The target was a SUKH-3 domain-containing protein from Streptomyces.

Target sequence: MRDAERQGVALAPSPAATRVVRAYGLLRLAHPKAAETWLMKPTLGHEGDAALIEELATGLGVGLFPVGYEESERGILLVDETGRWFHLHHTGGYFLGVDAYDAFSRFLRGVDAPDAEDWFV

Starting minibinder sequence: MSDDDDPAPTFAPDPEALGELIRLFREIFGRPIEPRYDEDGNITSVIPVDPDDPDERVIIIELLDDDDN

Predicted complex (target, then binder):
């Protein structure tokens, strides 16, 4: 029976991801100094992104939900079940922050995003 | 009747969360910012004042139109 849920790969939002989408949905956040822009609208971007999201979630040991994307490099912004933020980029996964406040703060300060693998279980 | 349970359109930002986000932008940049509003009172854009480029009009927060995908 679990296969039917995985076949859906619609990635039902966790309560944490739901709060993010409700709070920030439809906002475009452009960094004033860098060419980085966050669009806070759930999207998968490219075919096959759901499988990559699932692989990242498996490494982290938690579910992920796409809450937006980074426009310039077409990365996917993801929120896990505990409210942590990640970025799925074509070069790999990256950690964005422990919550929305931290993620937006790091975004604005221009903090380099560590590899998501540092949070793997 | 409960507005908290209303199946809202789901893509309108929460005004309180948006306000906190704007305060965060102000705190981190430590500079004036100029929010602009639409007819519904929602912020449509926010522009920082850059002392090194006072004419810069970079939109840092913008409300997306859902039908413009």
């Amino acid at each position: 029976m679990r296969d039917a849920e995985r076949q859906g790969v619609a990635l039902a939002p966790s309560p944490a991801a739901t709060r993010v989408v409700r709070a920030y949905g439809l906002l475009r956040l452009a960094h004033p100094k860098a060419a980085e822009t966050w669009l806070m609208k759930p999207t998968l971007g490219h075919e096959g992104d759901a499988a990559l999201i699932e692989e990242l979630a498996t490494g982290l040991g938690v579910g992920l939900f796409p809450v937006g994307y980074e426009e310039s490099e077409r990365g996917i912004l993801l929120v896990d079940e505990t409210g942590r933020w990640f970025h799925l980029h074509h070069t790999g996964g990256y950690f964005l922050g422990v919550d929305a406040y931290d993620a937006f703060s790091r975004f604005l300060r221009g903090v380099d995003a560590p590899d998501a693998e540092d949070w793997f279980v | 009747m409960s507005d908290d349970d209303d199946p809202a359109p789901t893509f309108a930002p929460d005004p309180e969360a948006l306000g906190e986000l704007i305060r965060l932008f102000r705190e981190i940049f430590g500079r004036p910012i100029e929010p602009r509003y639409d007819e519904d009172g929602n912020i449509t854009s926010v522009i920082p004042v850059d002392p090194d480029d006072p004419d810069e009009r970079v939109i840092i927060i913008e409300l997306l139109d859902d039908d413009d995908n």

All structures and binding effects described here were predicted by computation, and none was measured.

## Variant 1: L21→R, F25→L

L21→R with F25→L was predicted to be unfavorable for binding. In the starting design's first helix, L21 lay against the target's Y24, L29 and F104, and F25 against its L108. Adding charge and shrinking an aromatic side chain may have disturbed this hydrophobic patch, but the variant could not be placed reliably. The starting design remained the current lead.

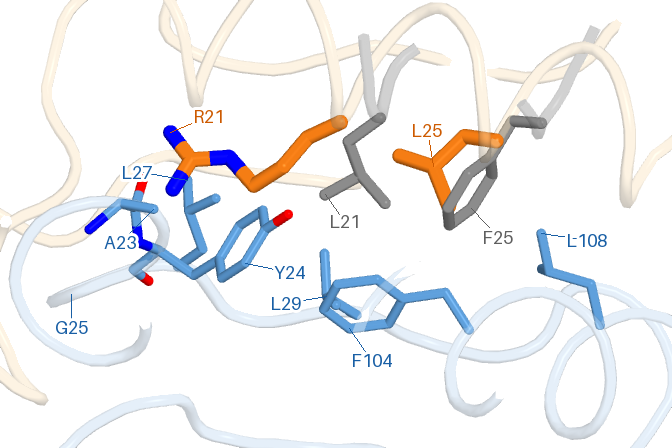
L21→R and F25→L overlaid on the earlier pose near target Y24, L29, F104 and L108, with old side chains gray, new ones orange and target residues blue. In every panel, a dashed line is a polar contact in that particular model; the description keeps to bonds found in a majority of the models.

## Variant 2: F11→L, P13→V

The binder with F11→L and P13→V was predicted to bind more weakly than the current lead. In the N-terminal loop, F11 had touched the target's V21, L26 and P42, and P13 its L27. Leucine offers less surface than phenylalanine, which may have mattered, though no dependable pose emerged to show it.

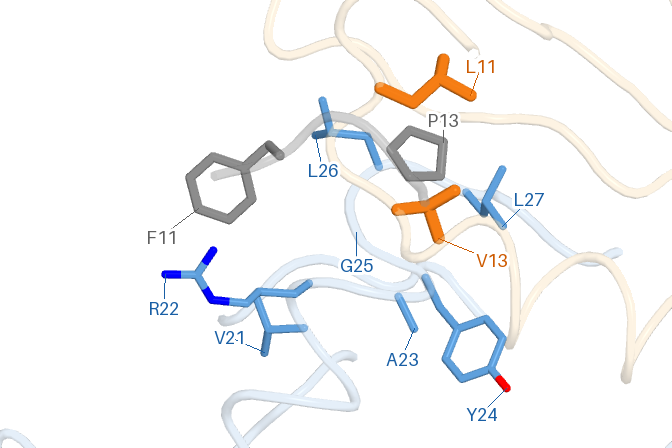
F11→L and P13→V overlaid on the earlier pose beside target V21, L26 and L27.

## Variant 3: I28→V, P48→L, V58→T

Next to the current lead, the variant with I28→V, P48→L and V58→T was predicted to bind better. V28 kept the target's L108 and R109 but gave up S105. On the second strand, L48 reached target P32, where proline had made no steady contact, while T58 lost valine's marginal contacts. Binder F29 gained target H31 and K33, although I61 lost target L29. Fuller packing around the P32 loop plausibly helped, and all three mutations were carried forward.

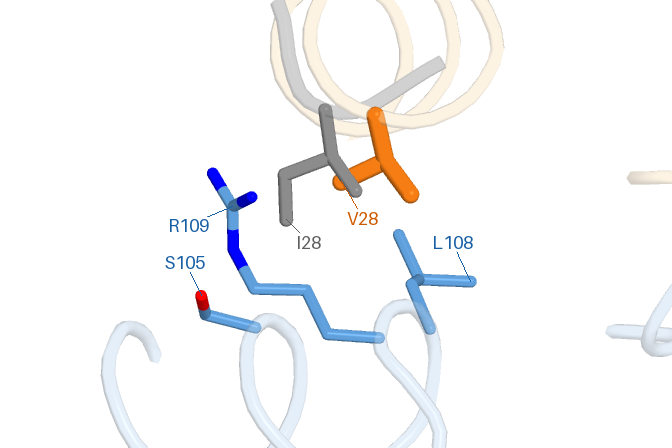
I28→V beside target S105, L108 and R109.

## Variant 4: F25→Y, D66→P

The binder bearing F25→Y and D66→P was expected to engage the target more tightly than the current lead. Y25 stayed against target L108, and its added hydroxyl allowed a hydrogen bond to the backbone of target A30. In the tail, P66 met target L26, which aspartate had not steadily touched. Binder I61 regained target L29, while F11 lost target V21. Either mutation could explain the gain, and both were kept.

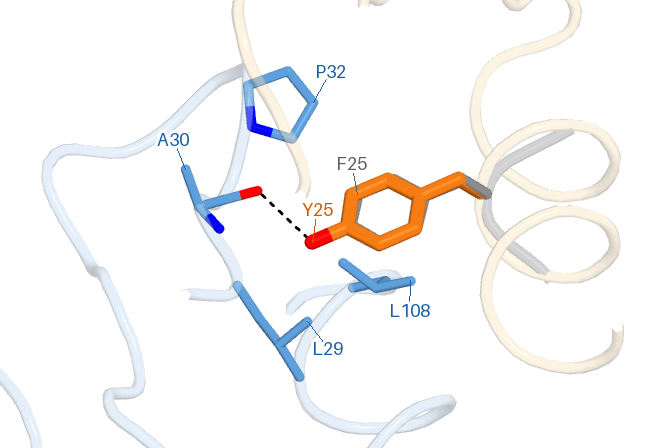
F25→Y among target L29, A30, P32 and L108.

## Variant 5: P13→G, L21→K

P13→G with L21→K had essentially no effect on predicted binding. G13 lost target L27, but binder F11 and I61 picked it up. K21 kept the target's Y24 and F104, exchanged L29 for L27, and hydrogen-bonded to the A23 backbone. Lysine's long hydrocarbon stem apparently stood in for leucine. The current lead stayed.

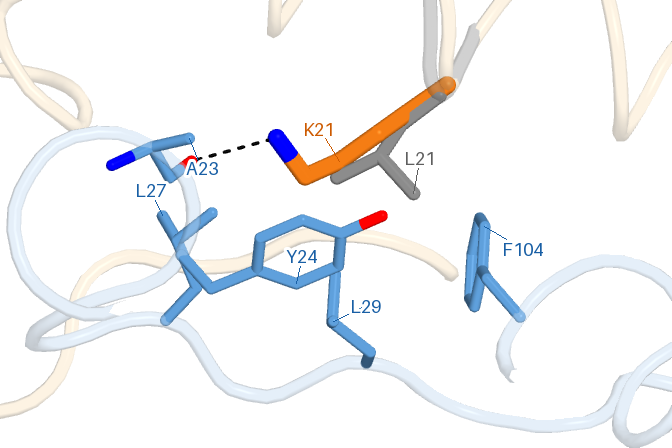
L21→K among target A23, Y24, L27, L29 and F104.

## Variant 6: L24→Q, E27→K

With L24→Q and E27→K, the binder was modelled as binding about as strongly as the current lead. L24 had lain against the target's Y101, F104, S105 and L108. Q24 retained only Y101 but hydrogen-bonded to its backbone, perhaps offsetting the lost packing. K27 gave up glutamate's salt bridge to target R109 and only grazed Y101. Neither mutation was kept.

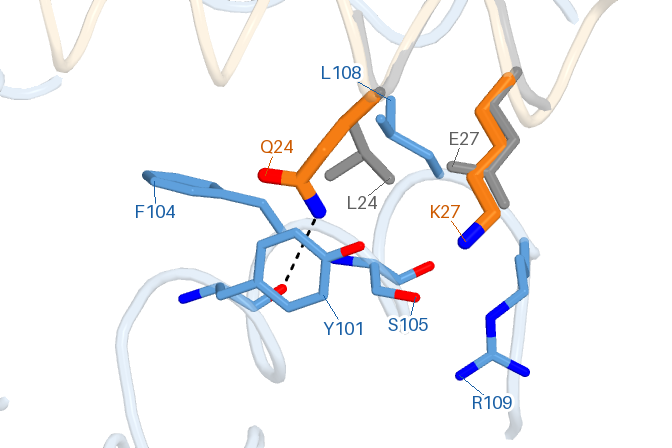
L24→Q and E27→K facing target Y101, F104, S105, L108 and R109.

## Variant 7: A17→V, F29→I, I61→L

Compared with the current lead, the variant with A17→V, F29→I and I61→L was predicted to bind far worse. F29 had spanned the target's H31, P32, K33 and L108, whereas the smaller I29 reached only P32. V17 kept target A23 and Y24, and L61 added target L27 to L29. Losing the ring was the most visible change, but the other mutations may have contributed.

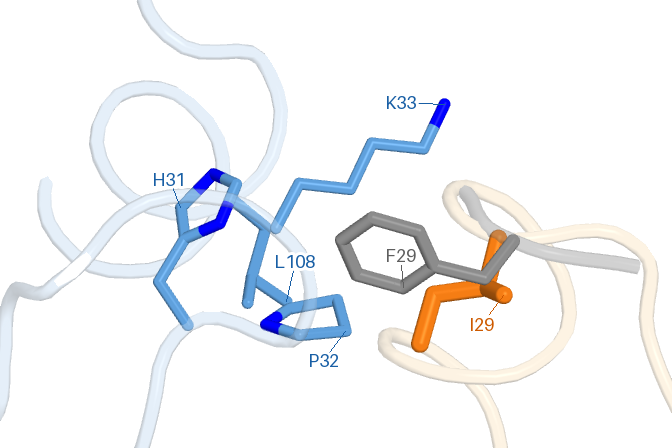
F29→I near target H31, P32, K33 and L108.

## Variant 8: E27→A, E62→L, D67→E

The binder bearing E27→A, E62→L and D67→E was computed to engage the target about as tightly as the current lead, which stayed. A27 lost the salt bridge to target R109, and position 67 remained free of steady contacts. On the third strand, L62 leaned on target R28 and preserved the backbone hydrogen bond to it, a bond that needs no particular side chain.

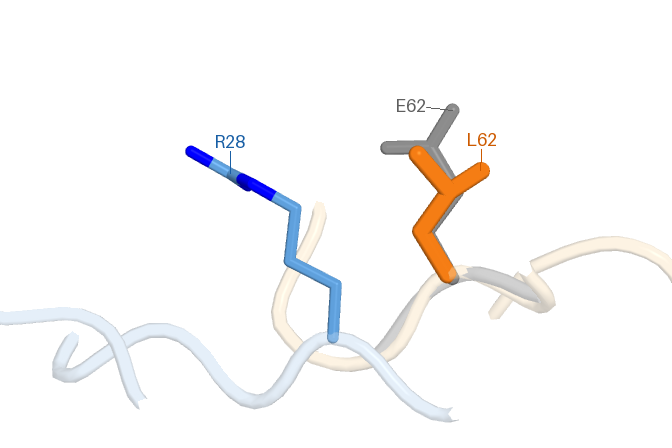
E62→L beside target R28.

## Variant 9: E20→A, N69→R

E20→A with N69→R made no real difference to predicted binding. E20 had rested against target Y101, and the terminal N69 had brushed target K41. Neither replacement touched the target steadily, suggesting that those contacts contributed little. The current lead was unchanged.

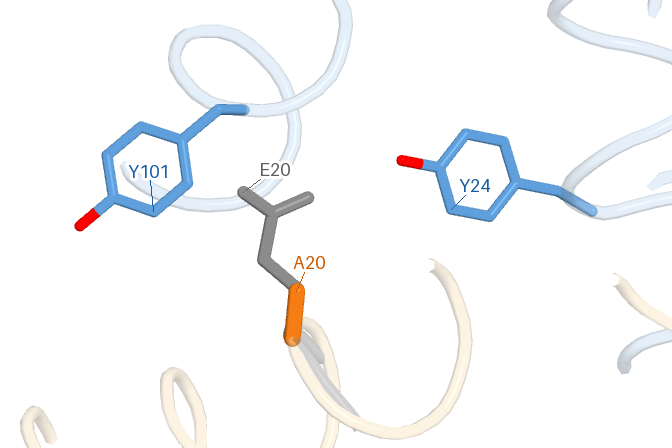
E20→A near target Y24 and Y101.

## Variant 10: E27→F, L63→F, D67→L

The binder with E27→F, L63→F and D67→L was predicted to bind about as strongly as the current lead and was set aside. F27 lost the salt bridge, and neither it nor L67 found a steady partner. F63 contacted target L27 in place of L26. The added hydrophobic surface seemed to find little to cover.

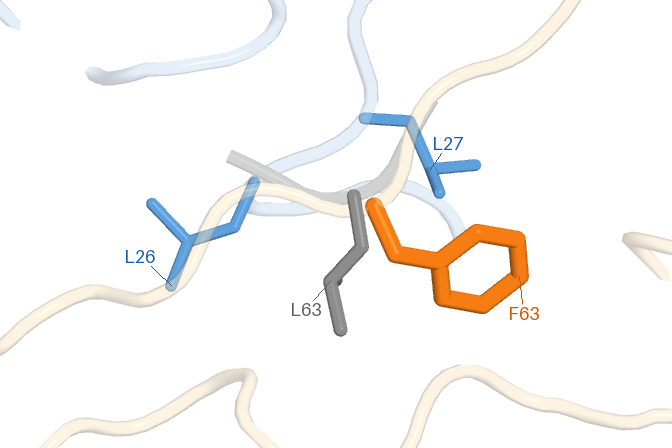
L63→F beside target L26 and L27.

## Variant 11: L48→A, I61→L

Against the current lead, the variant with L48→A and I61→L was predicted to bind far worse. The short A48 no longer reached target P32, although binder Y25 now did. L61 still touched target L29. Lost cover over P32 was one plausible cause. However, I61→L also appeared in variant 7, so losing a β-branched residue, which suits strands, was another.

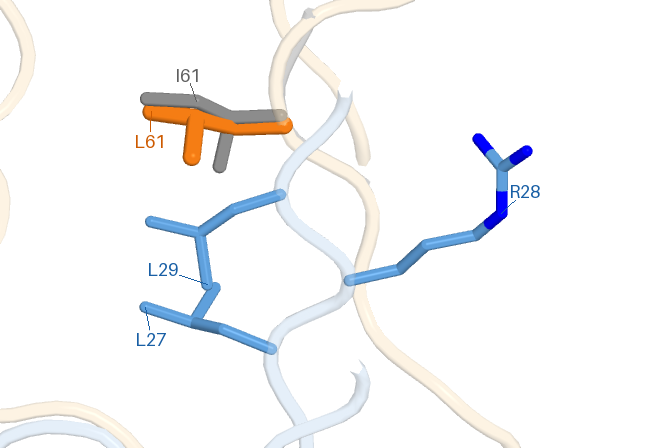
I61→L near target L27, R28 and L29.

## Variant 12: E27→P, L48→M, D67→L

The binder bearing E27→P, L48→M and D67→L was expected to engage the target less tightly than the current lead. M48 kept target P32, L67 made no steady contact, and P27 lost the salt bridge. Because earlier variants had shed that bridge without evident cost, proline's tendency to distort helices was a likelier explanation. Consistent with this, nearby binder L24 lost target L108.

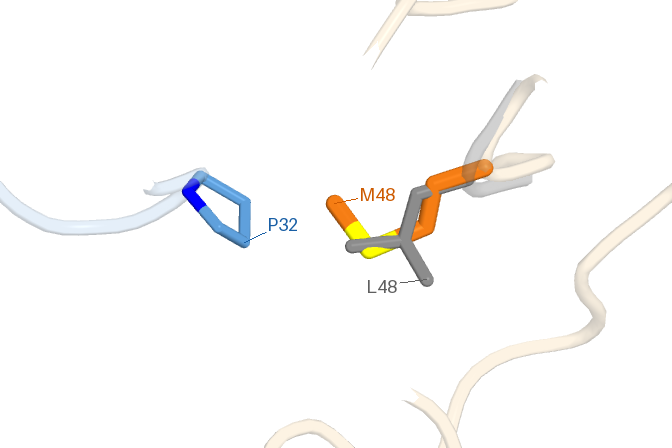
L48→M beside target P32.

## Variant 13: E20→D, E62→K, D65→E

Together, E20→D, E62→K and D65→E were neutral for predicted binding and were not kept. D20 lost target Y101, and position 65 still had no steady partner. K62 held the backbone hydrogen bond to target R28 despite the reversed charge, again suggesting that the backbone mattered most here.

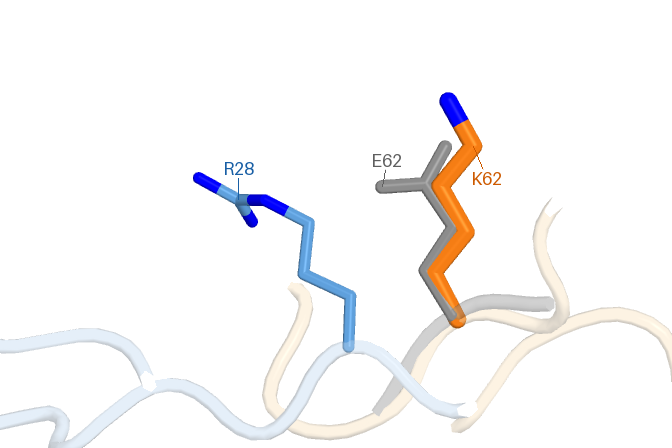
E62→K beside target R28.

## Variant 14: D50→N, L63→V

With D50→N and L63→V, the binder was predicted to bind more strongly than the current lead, and it took over that role. Loop position 50 had no steady target contact before or after. V63 moved from target L26 to L27, but F63 had done the same without a gain, so the contacts did not explain the result. Valine's preference for strands or the removal of a negative charge may have helped.

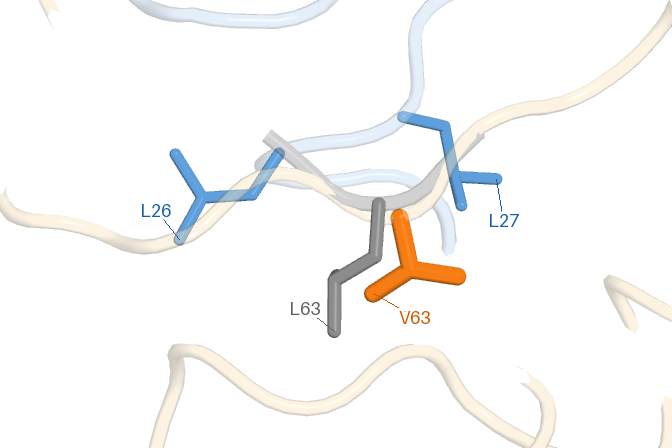
L63→V beside target L26 and L27.

## Variant 15: L24→F, F29→Y

Next to the current lead, the variant with L24→F and F29→Y was modelled as binding worse. F24 kept the target's Y101, F104 and L108 but lost S105. Y29 retained P32 while losing the target's H31, K33 and L108. The larger side chains may have fitted poorly, with the loss at position 29 echoing that of isoleucine.

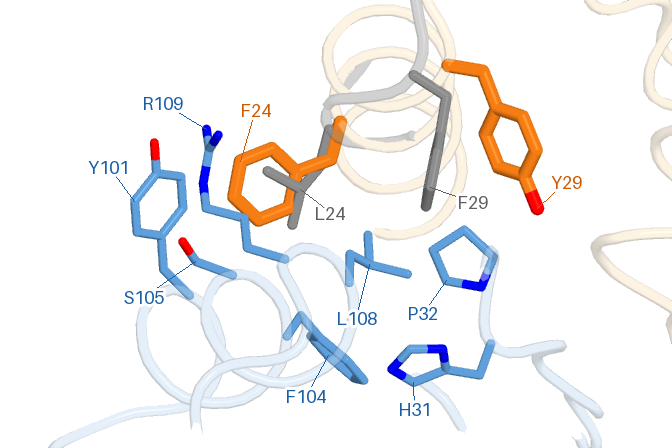
L24→F and F29→Y near target H31, P32, Y101, F104 and L108.

## Variant 16: V28→W, I60→F

The binder bearing V28→W and I60→F was predicted to engage the target far less tightly than the current lead. W28 still met target L108 and R109, and F60 kept both target P32 and the backbone hydrogen bond to target A30. The losses lay nearby: binder L24 left target S105 and L108, and binder F29 left target H31. The bulky rings probably crowded their neighbors away.

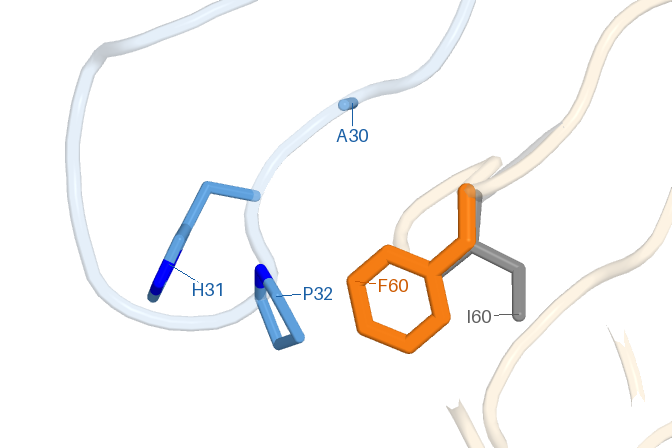
I60→F near target A30, H31 and P32.

## Variant 17: P13→A, A17→G

P13→A with A17→G left predicted binding about the same. A13 kept target L27, added Y24 and, having the amide hydrogen that proline lacks, could bond to the target's G25 backbone. Binder D14 and E20 gained hydrogen bonds to target R22 and Y24, respectively. G17, however, only skimmed target A23 and Y24, so gains and losses may have cancelled. The current lead stayed.

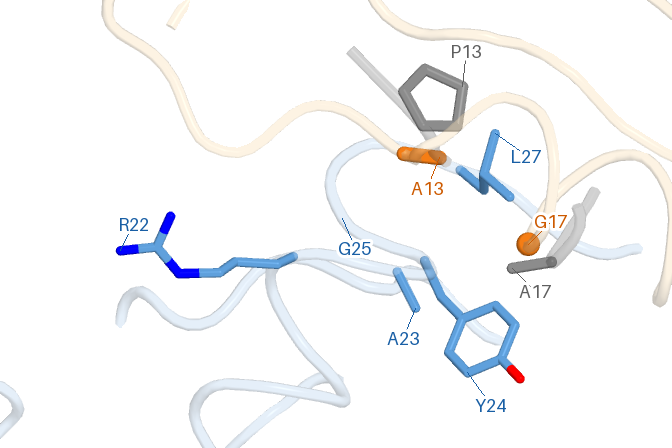
P13→A and A17→G along target R22, A23, Y24, G25 and L27.

## Variant 18: L21→E, I61→A

The binder with L21→E and I61→A was computed to bind more weakly than the current lead. E21 hydrogen-bonded to the target's Y24, kept F104 and added A100 and Y101, but left L29. A61 made only glancing contact with target R28 and L29, and binder A17 lost target A23 and Y24. The new polar bonds apparently did not repay the lost hydrophobic packing.

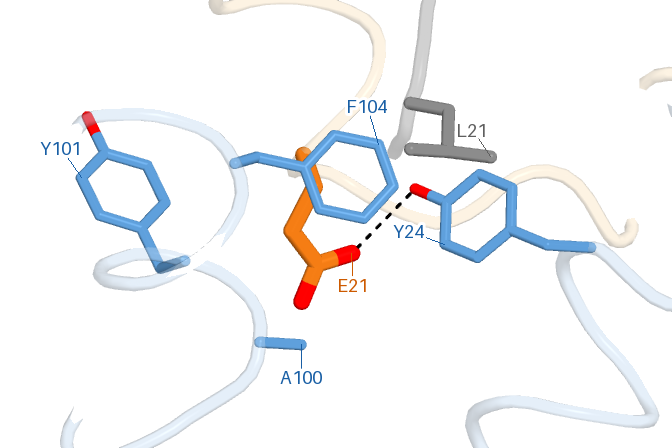
L21→E near target Y24, A100, Y101 and F104, with the old binder overlaid on the new pose.

## The final design

Variant 14 was the best overall, carrying F25→Y, I28→V, P48→L, D50→N, V58→T, L63→V and D66→P. It was predicted to bind far better than the starting design, with a confidently modelled interface.

Final sequence: MSDDDDPAPTFAPDPEALGELIRLYREVFGRPIEPRYDEDGNITSVILVNPDDPDERTIIIEVLDPDDN

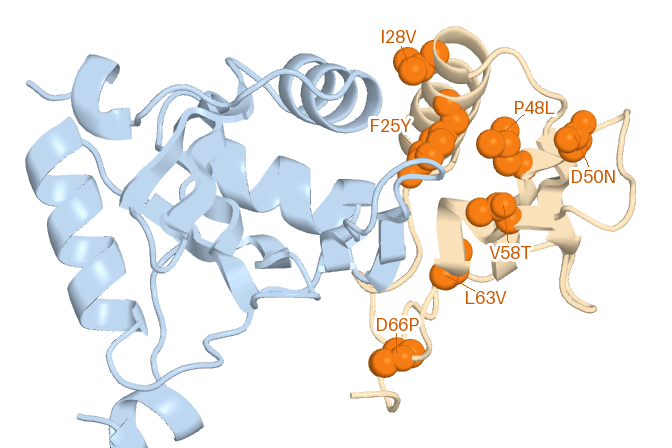
The final complex, with the target pale blue, the binder pale orange and side chains that differ from the start as orange spheres.

## What the target wants

The predictions favored a largely hydrophobic helix face, with binder L21, L24, Y25 and V28 covering the target's Y24, L29, F104 and L108. Tyrosine at 25 also supplied a hydrogen bond to the target backbone, and lysine at 21 and glutamine at 24 appeared tolerable. Around target P32, the favored binder residues were phenylalanine at 29, leucine at 48 and isoleucine at 60.

They also favored pairing the backbone of binder positions 60, 62 and 64 with target A30, R28 and L26, with β-branched I61 and V63 in between and F11 and P66 against target L26. Side chains at binder positions 20, 62 and 67 seemed to matter little, as did the salt bridge from 27.

Since mutations always came in groups, the cautions are inferences. The predictions argued against large rings at binder positions 28 and 60, proline at 27, shortening 48, and replacing F11, F29 or I61.